# Mutating a nanobody against a Cache domain-containing protein

Target, a Cache domain-containing protein: MSSDANQLADGIAVVDAFFDGVFAPLEAWMPELERDLRAAQRPLTGPALAELTRAGAFGVLDAGERPLYGAGFCGSAAVVGEGNPLAWWQGADRHLLASSTFGPGQAVIDLARLEWFRVPKQTGEPHIAGPFVDYLCSNEITLTSAIPVVVDGEFWGVACADVLVAGIEESLLPSIRGIAGAALVNAHGRVVVSTDPDRETGDRMRGVGADDSEPGDDALLVVRSARYPFALVAPK

Starting nanobody, numbered sequentially rather than by an antibody scheme: QVQLVETGGGLVQPGGSLRLSCTASGFIFRLHRMTWYRQAPGKQRELVAVITSFLGNTNYTDSVRGRFTISRDNTKNMVYLQMNSLKPEDTAVYYCNVGNSGSWGQGTQVTVSS

The predicted pose of the binder on its target:
Amino acid sequence: MSSDANQLADGIAVVDAFFDGVFAPLEAWMPELERDLRAAQRPLTGPALAELTRAGAFGVLDAGERPLYGAGFCGSAAVVGEGNPLAWWQGADRHLLASSTFGPGQAVIDLARLEWFRVPKQTGEPHIAGPFVDYLCSNEITLTSAIPVVVDGEFWGVACADVLVAGIEESLLPSIRGIAGAALVNAHGRVVVSTDPDRETGDRMRGVGADDSEPGDDALLVVRSARYPFALVAPK
Amino acid sequence: QVQLVETGGGLVQPGGSLRLSCTASGFIFRLHRMTWYRQAPGKQRELVAVITSFLGNTNYTDSVRGRFTISRDNTKNMVYLQMNSLKPEDTAVYYCNVGNSGSWGQGTQVTVSS
Repeated sequence: MSSDANQLADGIAVVDAFFDGVFAPLEAWMPELERDLRAAQRPLTGPALAELTRAGAFGVLDAGERPLYGAGFCGSAAVVGEGNPLAWWQGADRHLLASSTFGPGQAVIDLARLEWFRVPKQTGEPHIAGPFVDYLCSNEITLTSAIPVVVDGEFWGVACADVLVAGIEESLLPSIRGIAGAALVNAHGRVVVSTDPDRETGDRMRGVGADDSEPGDDALLVVRSARYPFALVAPK
Repeated sequence: QVQLVETGGGLVQPGGSLRLSCTASGFIFRLHRMTWYRQAPGKQRELVAVITSFLGNTNYTDSVRGRFTISRDNTKNMVYLQMNSLKPEDTAVYYCNVGNSGSWGQGTQVTVSS
């Protein structure tokens, strides 16, 4: 009983270290990004934003200790006037994301609907959104980590990095493989990784997410991260 | 490894003031909200104040609102608690923390006594 709780706590420490590794290169980029955005004549066009930020974003991708799938910056209307607000590169080829990546068939991205943009804007805190299927870039399932860029009290956008669920799974499974029915869930109770063969990434477990209003299940052991929006759950 | 070192406690008369400091290491300080807790003898640890990471928004438990001020210095990895108009009920060991983790420092004793 307490042995499973200890193993879940060890698993949460692995999750914390994993996302520390995702956020570290983003945080290291922030002073350069802020300086460059301050020096630029705003509003920028999409191509100008991409040119301004590419070296920093590639530096994040090159930092190397986590298998980052993508990295970049998404500018608010305070920064980008026309064109693609996504200065964001994904995949082994590091292609620049199109403005339609998160809204197929639309010429104008609706940033207010995107959790990785909306939540950091609202809270002023880093956020991890997903798991997602990225419909326009790949069939890979990702999580997006975002840091709000706030300059003189004004929200200018988010610095972002993507990871594949497969990378989280590789790091985490050794800690939880021996616990039948274990799952890592996000704040909404969406499964990221599970030892249960009948649970897939994106499945919902009710009543276990920190933001889930439904009643909890007393048959479940839940160990939550204090620093990131995840919990490990398993049957008692 | 997360390390949190609290200083600035002491003995003070009712109505007095103290400023607590916390030095944080072992995590990316700027990215995380920081909290102060306190624990009086025989009681559970209770939340006192919270400050968010980038916007610096603050919130307080009702019993200290208007008397205590939380602040942070991201260049020094420090969080502070300015405590004014102290009451005997504020007597406790004060702890800073990143969230509600199992990583606690030794705390700093605040004693309000006439």

All structures and binding effects described here were predicted, and none was measured.

## Variant 1: Leu55Val

Binder Leu55, in CDR2, rested against target Gly124 and Val150. With Leu55Val, the binder was predicted to bind about as before, and the starting design remained the parent.

The shorter valine reached only Gly124, and neighbouring binder Phe54 lost its backbone hydrogen bond to that glycine. Neither loss carried an evident cost.

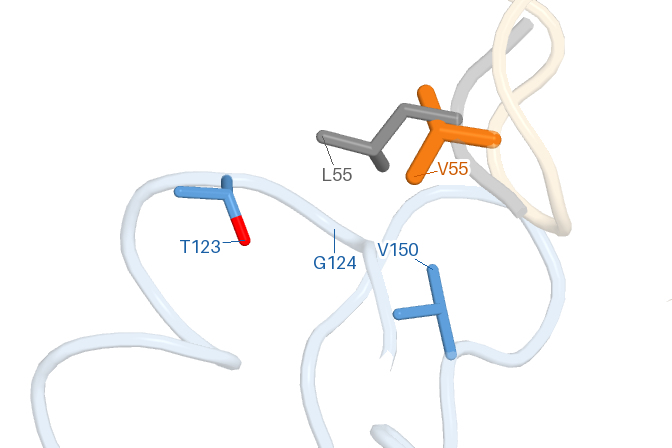
Leu55Val, with the old side chain in gray, the new one in orange, and target Thr123, Gly124 and Val150 in blue. In every panel, a dashed line is a polar contact in that particular model; only those that persist from model to model count as bonds in the text.

## Variant 2: Arg33Pro

In CDR1, binder Arg33 formed a salt bridge with target Glu125. Arg33Pro made predicted binding far worse and was dropped.

The variant could not be placed reliably on the target. Proline removes the positive charge and also restricts the backbone, and either could have been responsible.

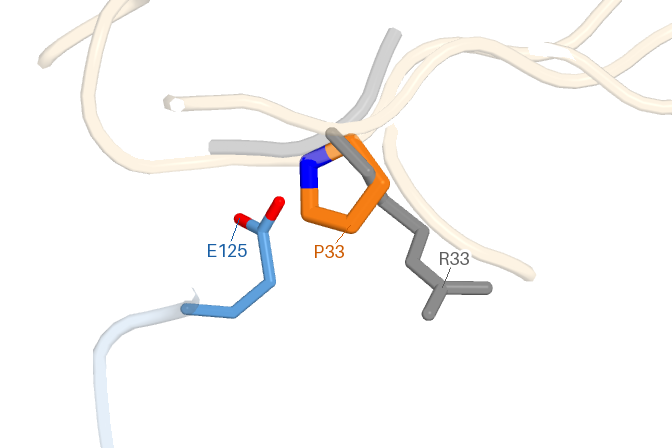
Arg33Pro beside target Glu125.

## Variant 3: His32Glu

Binder His32, in CDR1, hydrogen-bonded to target Arg227 and lay against both it and Tyr228. The His32Glu binder was expected to bind much less avidly than the parent.

No dependable complex emerged. Although glutamate could in principle pair with arginine, its charge apparently could not replace the fit of the histidine ring.

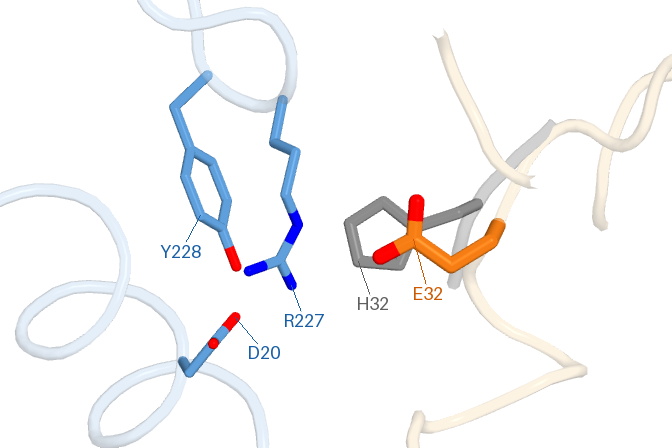
His32Glu with target Asp20, Arg227 and Tyr228.

## Variant 4: Leu31Lys

Binder Leu31, in CDR1, nestled among target Phe23, Glu27, Pro126 and Ile147. Carrying Leu31Lys, the binder was modelled as binding far less readily.

Its position on the target became uncertain. This patch is largely nonpolar, so burying a charge there was probably costly, even with target Glu27 nearby.

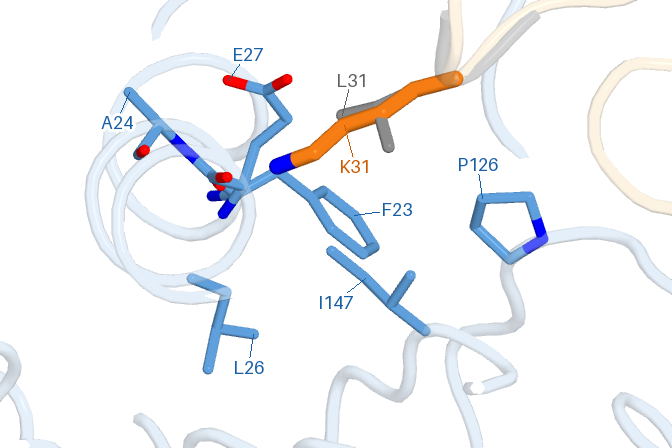
Leu31Lys laid onto the parent's pose, among target Phe23, Glu27, Pro126 and Ile147.

## Variant 5: Ser101Ala

Binder Ser101, in CDR3, only grazed target Ala226. Ser101Ala improved predicted binding, and this variant became the parent.

Alanine's own contact was just as marginal, but binder Asn100 gained a hydrogen bond with target Ala226, backbone to backbone. The benefit may therefore have come indirectly, from how the loop settled.

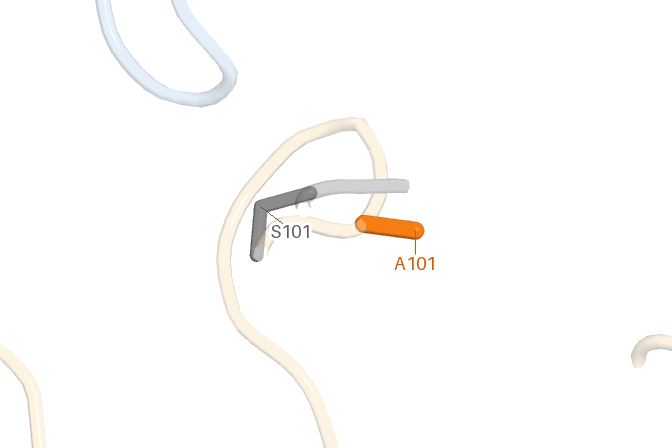
Ser101Ala, with the old binder laid onto the new pose and no target residue near enough to draw.

## Variant 6: Ser53Asn

In CDR2, binder Ser53 lightly brushed target Gly124, Glu125 and Pro126. With Ser53Asn, expected binding fell far below the parent's.

Asparagine held no consistent contact with the target. The larger amide may have fitted poorly beside this target loop, since losing such faint contacts hardly explained the drop.

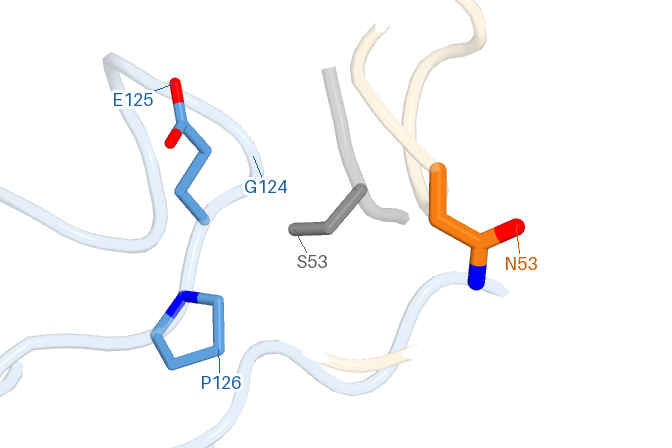
Ser53Asn beside target Gly124, Glu125 and Pro126.

## Variant 7: Phe54Tyr

Binder Phe54, in CDR2, lay against target Pro126, Ile147 and Pro148, and its backbone hydrogen-bonded to that of Gly124. The Phe54Tyr binder was predicted to bind about as readily as before and was not adopted.

Tyrosine retained only the Pro126 and Ile147 contacts, and binder Arg30 lost its packing against target Glu27. The added hydroxyl seemed tolerated but brought no net advantage.

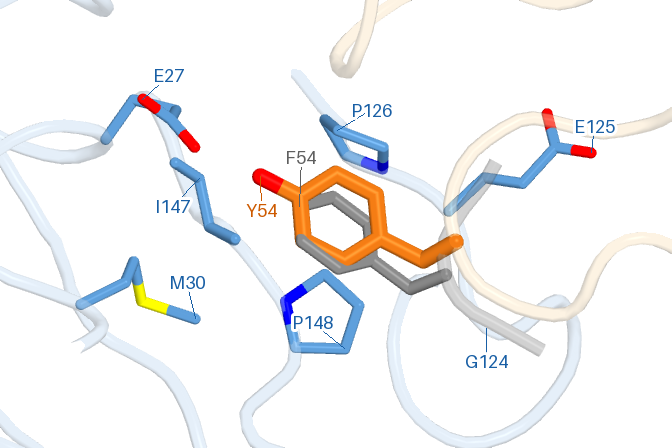
Phe54Tyr with target Gly124, Pro126, Ile147 and Pro148.

## Variant 8: Ile28Trp

Binder Ile28, in CDR1, sat on a helical surface formed by target Asp20, Phe23, Ala24 and Glu27. Ile28Trp made computed binding much worse.

The variant had no trustworthy binding arrangement. The indole ring was plausibly too bulky for the space that isoleucine had filled.

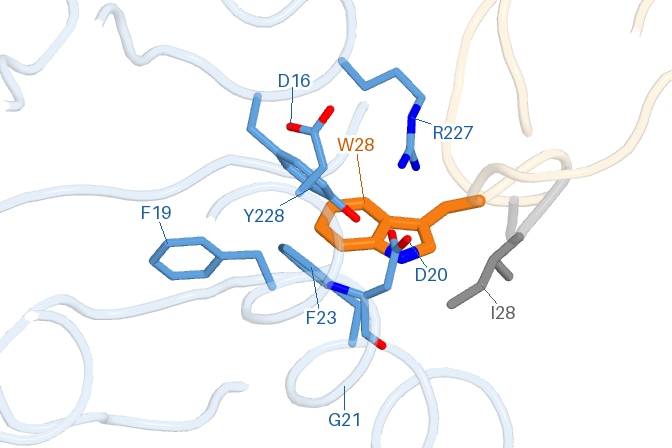
Ile28Trp laid onto the parent's pose, near target Asp20, Phe23, Arg227 and Tyr228.

## Variant 9: Gly102Ser

Binder Gly102, in CDR3, made only glancing contact with target Ala226. The Gly102Ser binder was expected to bind less avidly than the parent.

Serine found no lasting partner on the target. The contacts explained little, though glycine may have allowed a backbone shape less accessible to serine.

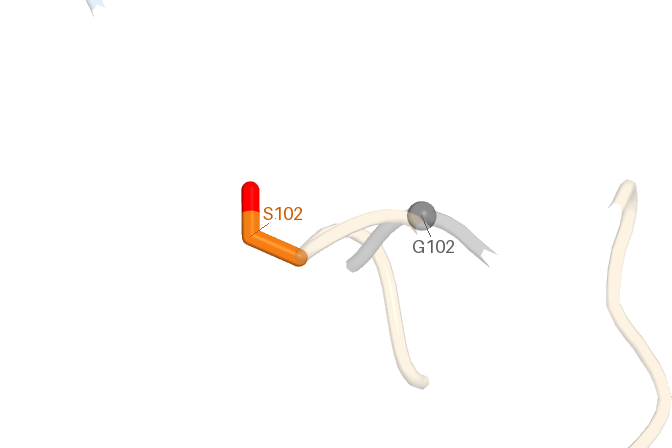
Gly102Ser, with the old binder laid onto the new pose and no target residue within drawing range.

## Variant 10: Arg30Lys

Binder Arg30, in CDR1, leaned on target Glu27 and formed a salt bridge with it. After Arg30Lys, the binder was predicted to bind less readily.

Lysine preserved both interactions, but binder Leu31 lost contact with Glu27. Charge alone seemed insufficient, and arginine's broader tip may have helped seat the loop.

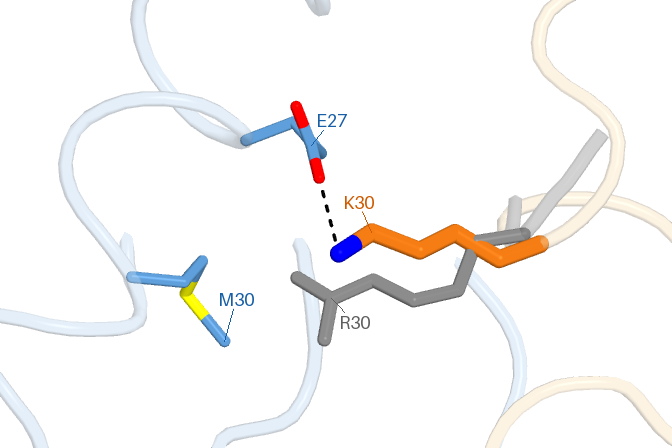
Arg30Lys with target Glu27 and Met30.

## Variant 11: Leu55Ala

The parent's Leu55 still touched target Gly124 and Val150. Leu55Ala worsened modelled binding and was discarded.

Alanine touched only Gly124. Valine had lost the same Val150 contact without penalty, so that loss was not the whole explanation. A lone methyl group perhaps left too little nonpolar bulk.

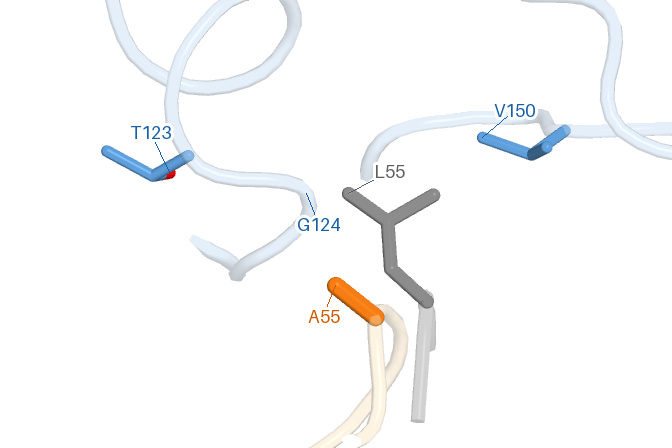
Leu55Ala with target Thr123, Gly124 and Val150.

## Variant 12: Gly99Asn

Binder Gly99, in CDR3, skimmed target Ala226. The binder with Gly99Asn was expected to bind far less avidly than the parent.

Asparagine brushed target Ala226 and Arg227, while Arg227 lost its hydrogen bond with binder His32 and its packing with binder Val98. Adding a side chain probably disturbed the arrangement around this arginine.

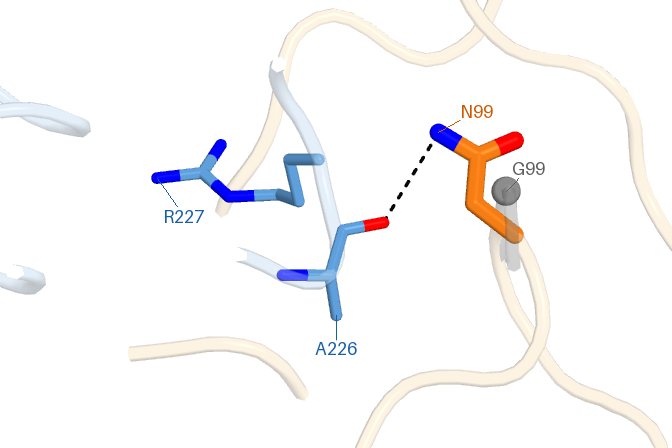
Gly99Asn beside target Ala226 and Arg227.

## Variant 13: Ile28Ser

Binder Ile28 still covered target Asp20, Phe23, Ala24 and Glu27. With Ile28Ser, the binder was computed to bind much less readily.

Serine hydrogen-bonded to Glu27 but gave up the packing. Together with the tryptophan result, this suggested a need for a medium-sized hydrophobic side chain.

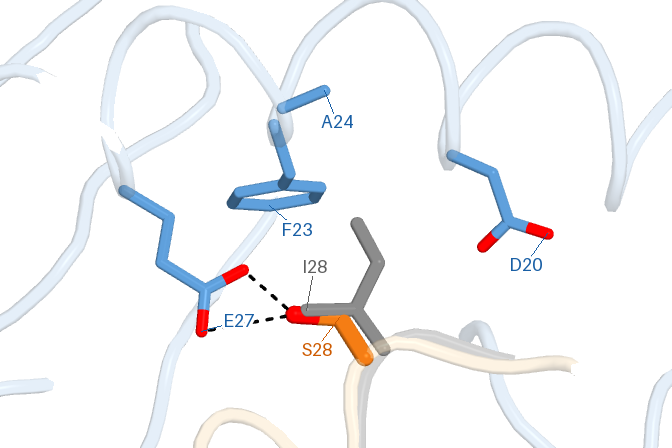
Ile28Ser with target Asp20, Phe23, Ala24 and Glu27.

## Variant 14: His32Tyr

The parent's His32 lay against target Arg227 and Tyr228, hydrogen-bonding to the arginine. His32Tyr made predicted binding far worse.

As with glutamate, no reliable placement was found. An aromatic ring was apparently not enough, and histidine's compact size and hydrogen-bonding geometry may both have mattered.

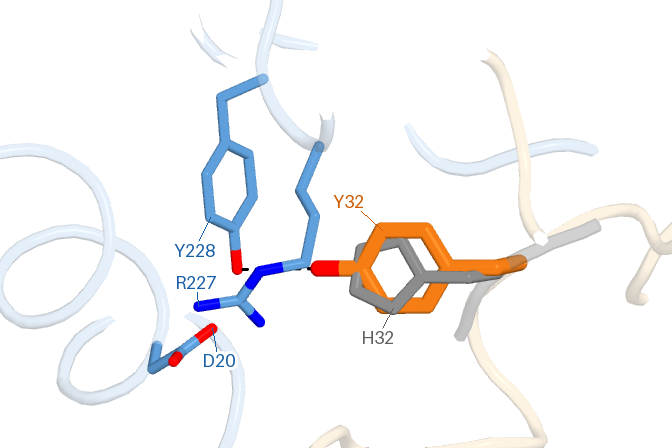
His32Tyr with target Asp20, Arg227 and Tyr228.

## Variant 15: Phe54Val

Binder Phe54 contacted target Pro126, Ile147 and Pro148 and shared a backbone hydrogen bond with Gly124. The Phe54Val binder was expected to bind more avidly than the parent and replaced it, keeping Ser101Ala.

Valine touched target Pro148 and Val150 and gave up the other contacts, while binder Ser53 gained a backbone hydrogen bond to target Glu125. The smaller hydrophobic group may have let CDR2 settle more favourably against the target loop.

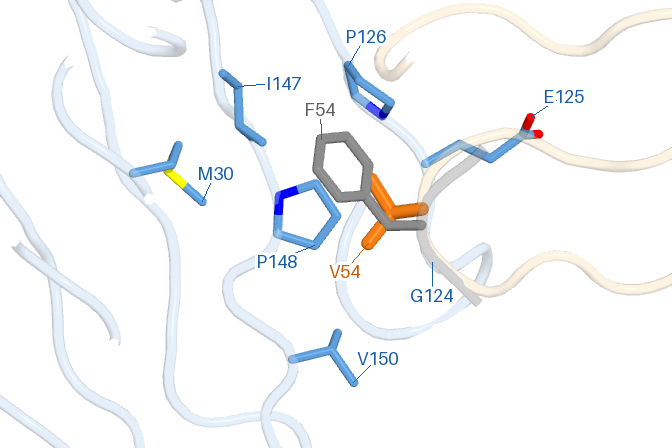
Phe54Val with target Glu125, Pro126, Ile147, Pro148 and Val150.

## Variant 16: Leu55Val

Binder Leu55, now next to Val54, rested on target Gly124 and Val150. With Leu55Val, the binder was predicted to bind more readily, and it became the parent.

Val55 kept both contacts and added a hydrogen bond between its backbone and that of Gly124. Binder Val54 exchanged target Val150 for Pro126. The same mutation had been neutral in the starting design, so its value depended on context. The adjacent Phe54Val was the likelier cause, although Ser101Ala had also been added since.

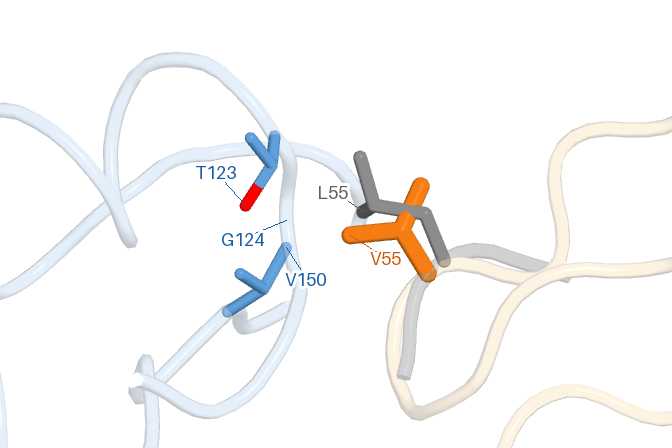
Leu55Val with target Thr123, Gly124 and Val150.

## Variant 17: Ala101Ile

Binder Ala101, in CDR3, just reached target Ala226. Ala101Ile made computed binding much worse, so alanine stayed.

Isoleucine still only grazed Ala226, and over in CDR2, binder Val55 lost contact with target Val150. The extra bulk may have shifted the whole binder, but the local contacts did not explain the size of the drop.

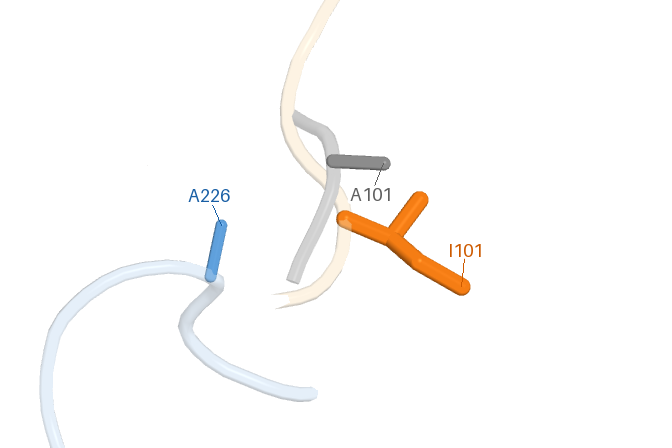
Ala101Ile beside target Ala226.

## The resulting design

The best design was variant 16, carrying Phe54Val/Leu55Val/Ser101Ala. It was predicted to bind far better than the starting nanobody, and its interface was modelled with confidence.

Final sequence: QVQLVETGGGLVQPGGSLRLSCTASGFIFRLHRMTWYRQAPGKQRELVAVITSVVGNTNYTDSVRGRFTISRDNTKNMVYLQMNSLKPEDTAVYYCNVGNAGSWGQGTQVTVSS

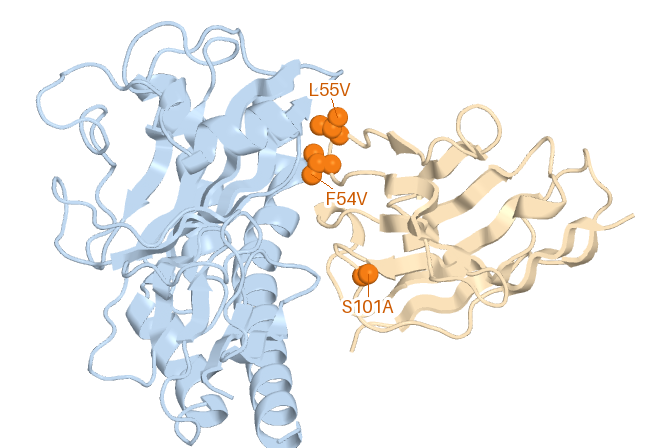
The whole final complex, with the target in pale blue, the binder in pale orange and the Phe54Val/Leu55Val/Ser101Ala side chains as orange spheres.

## What the target wants from a binder

In CDR1, the predictions favoured medium-sized hydrophobic side chains: Ile28 against target Phe23 and Ala24, and Leu31 against target Phe23, Pro126 and Ile147. Binder Arg30 and Arg33 supplied salt bridges to target Glu27 and Glu125, respectively. Binder His32 met target Arg227 and Tyr228, with binder Phe27 and Val98 also resting on that arginine.

In CDR2, they favoured small polar residues, Thr52 and Ser53, at target Glu125. Compact valines at 54 and 55 together covered target Pro126, Pro148 and Val150. In CDR3, they favoured glycine at 99 and 102 and alanine at 101, around the backbone hydrogen bond from binder Asn100 to target Ala226. Each retained mutation made a side chain smaller and coincided with a new hydrogen bond involving the backbone.

The predictions argued against much larger or small polar residues at binder position 28, lysine at 30 or 31, replacing His32, proline at 33, alanine at 55, and added bulk at 53, 99, 101 or 102. They also supported retesting a neutral mutation once a neighbouring residue has changed.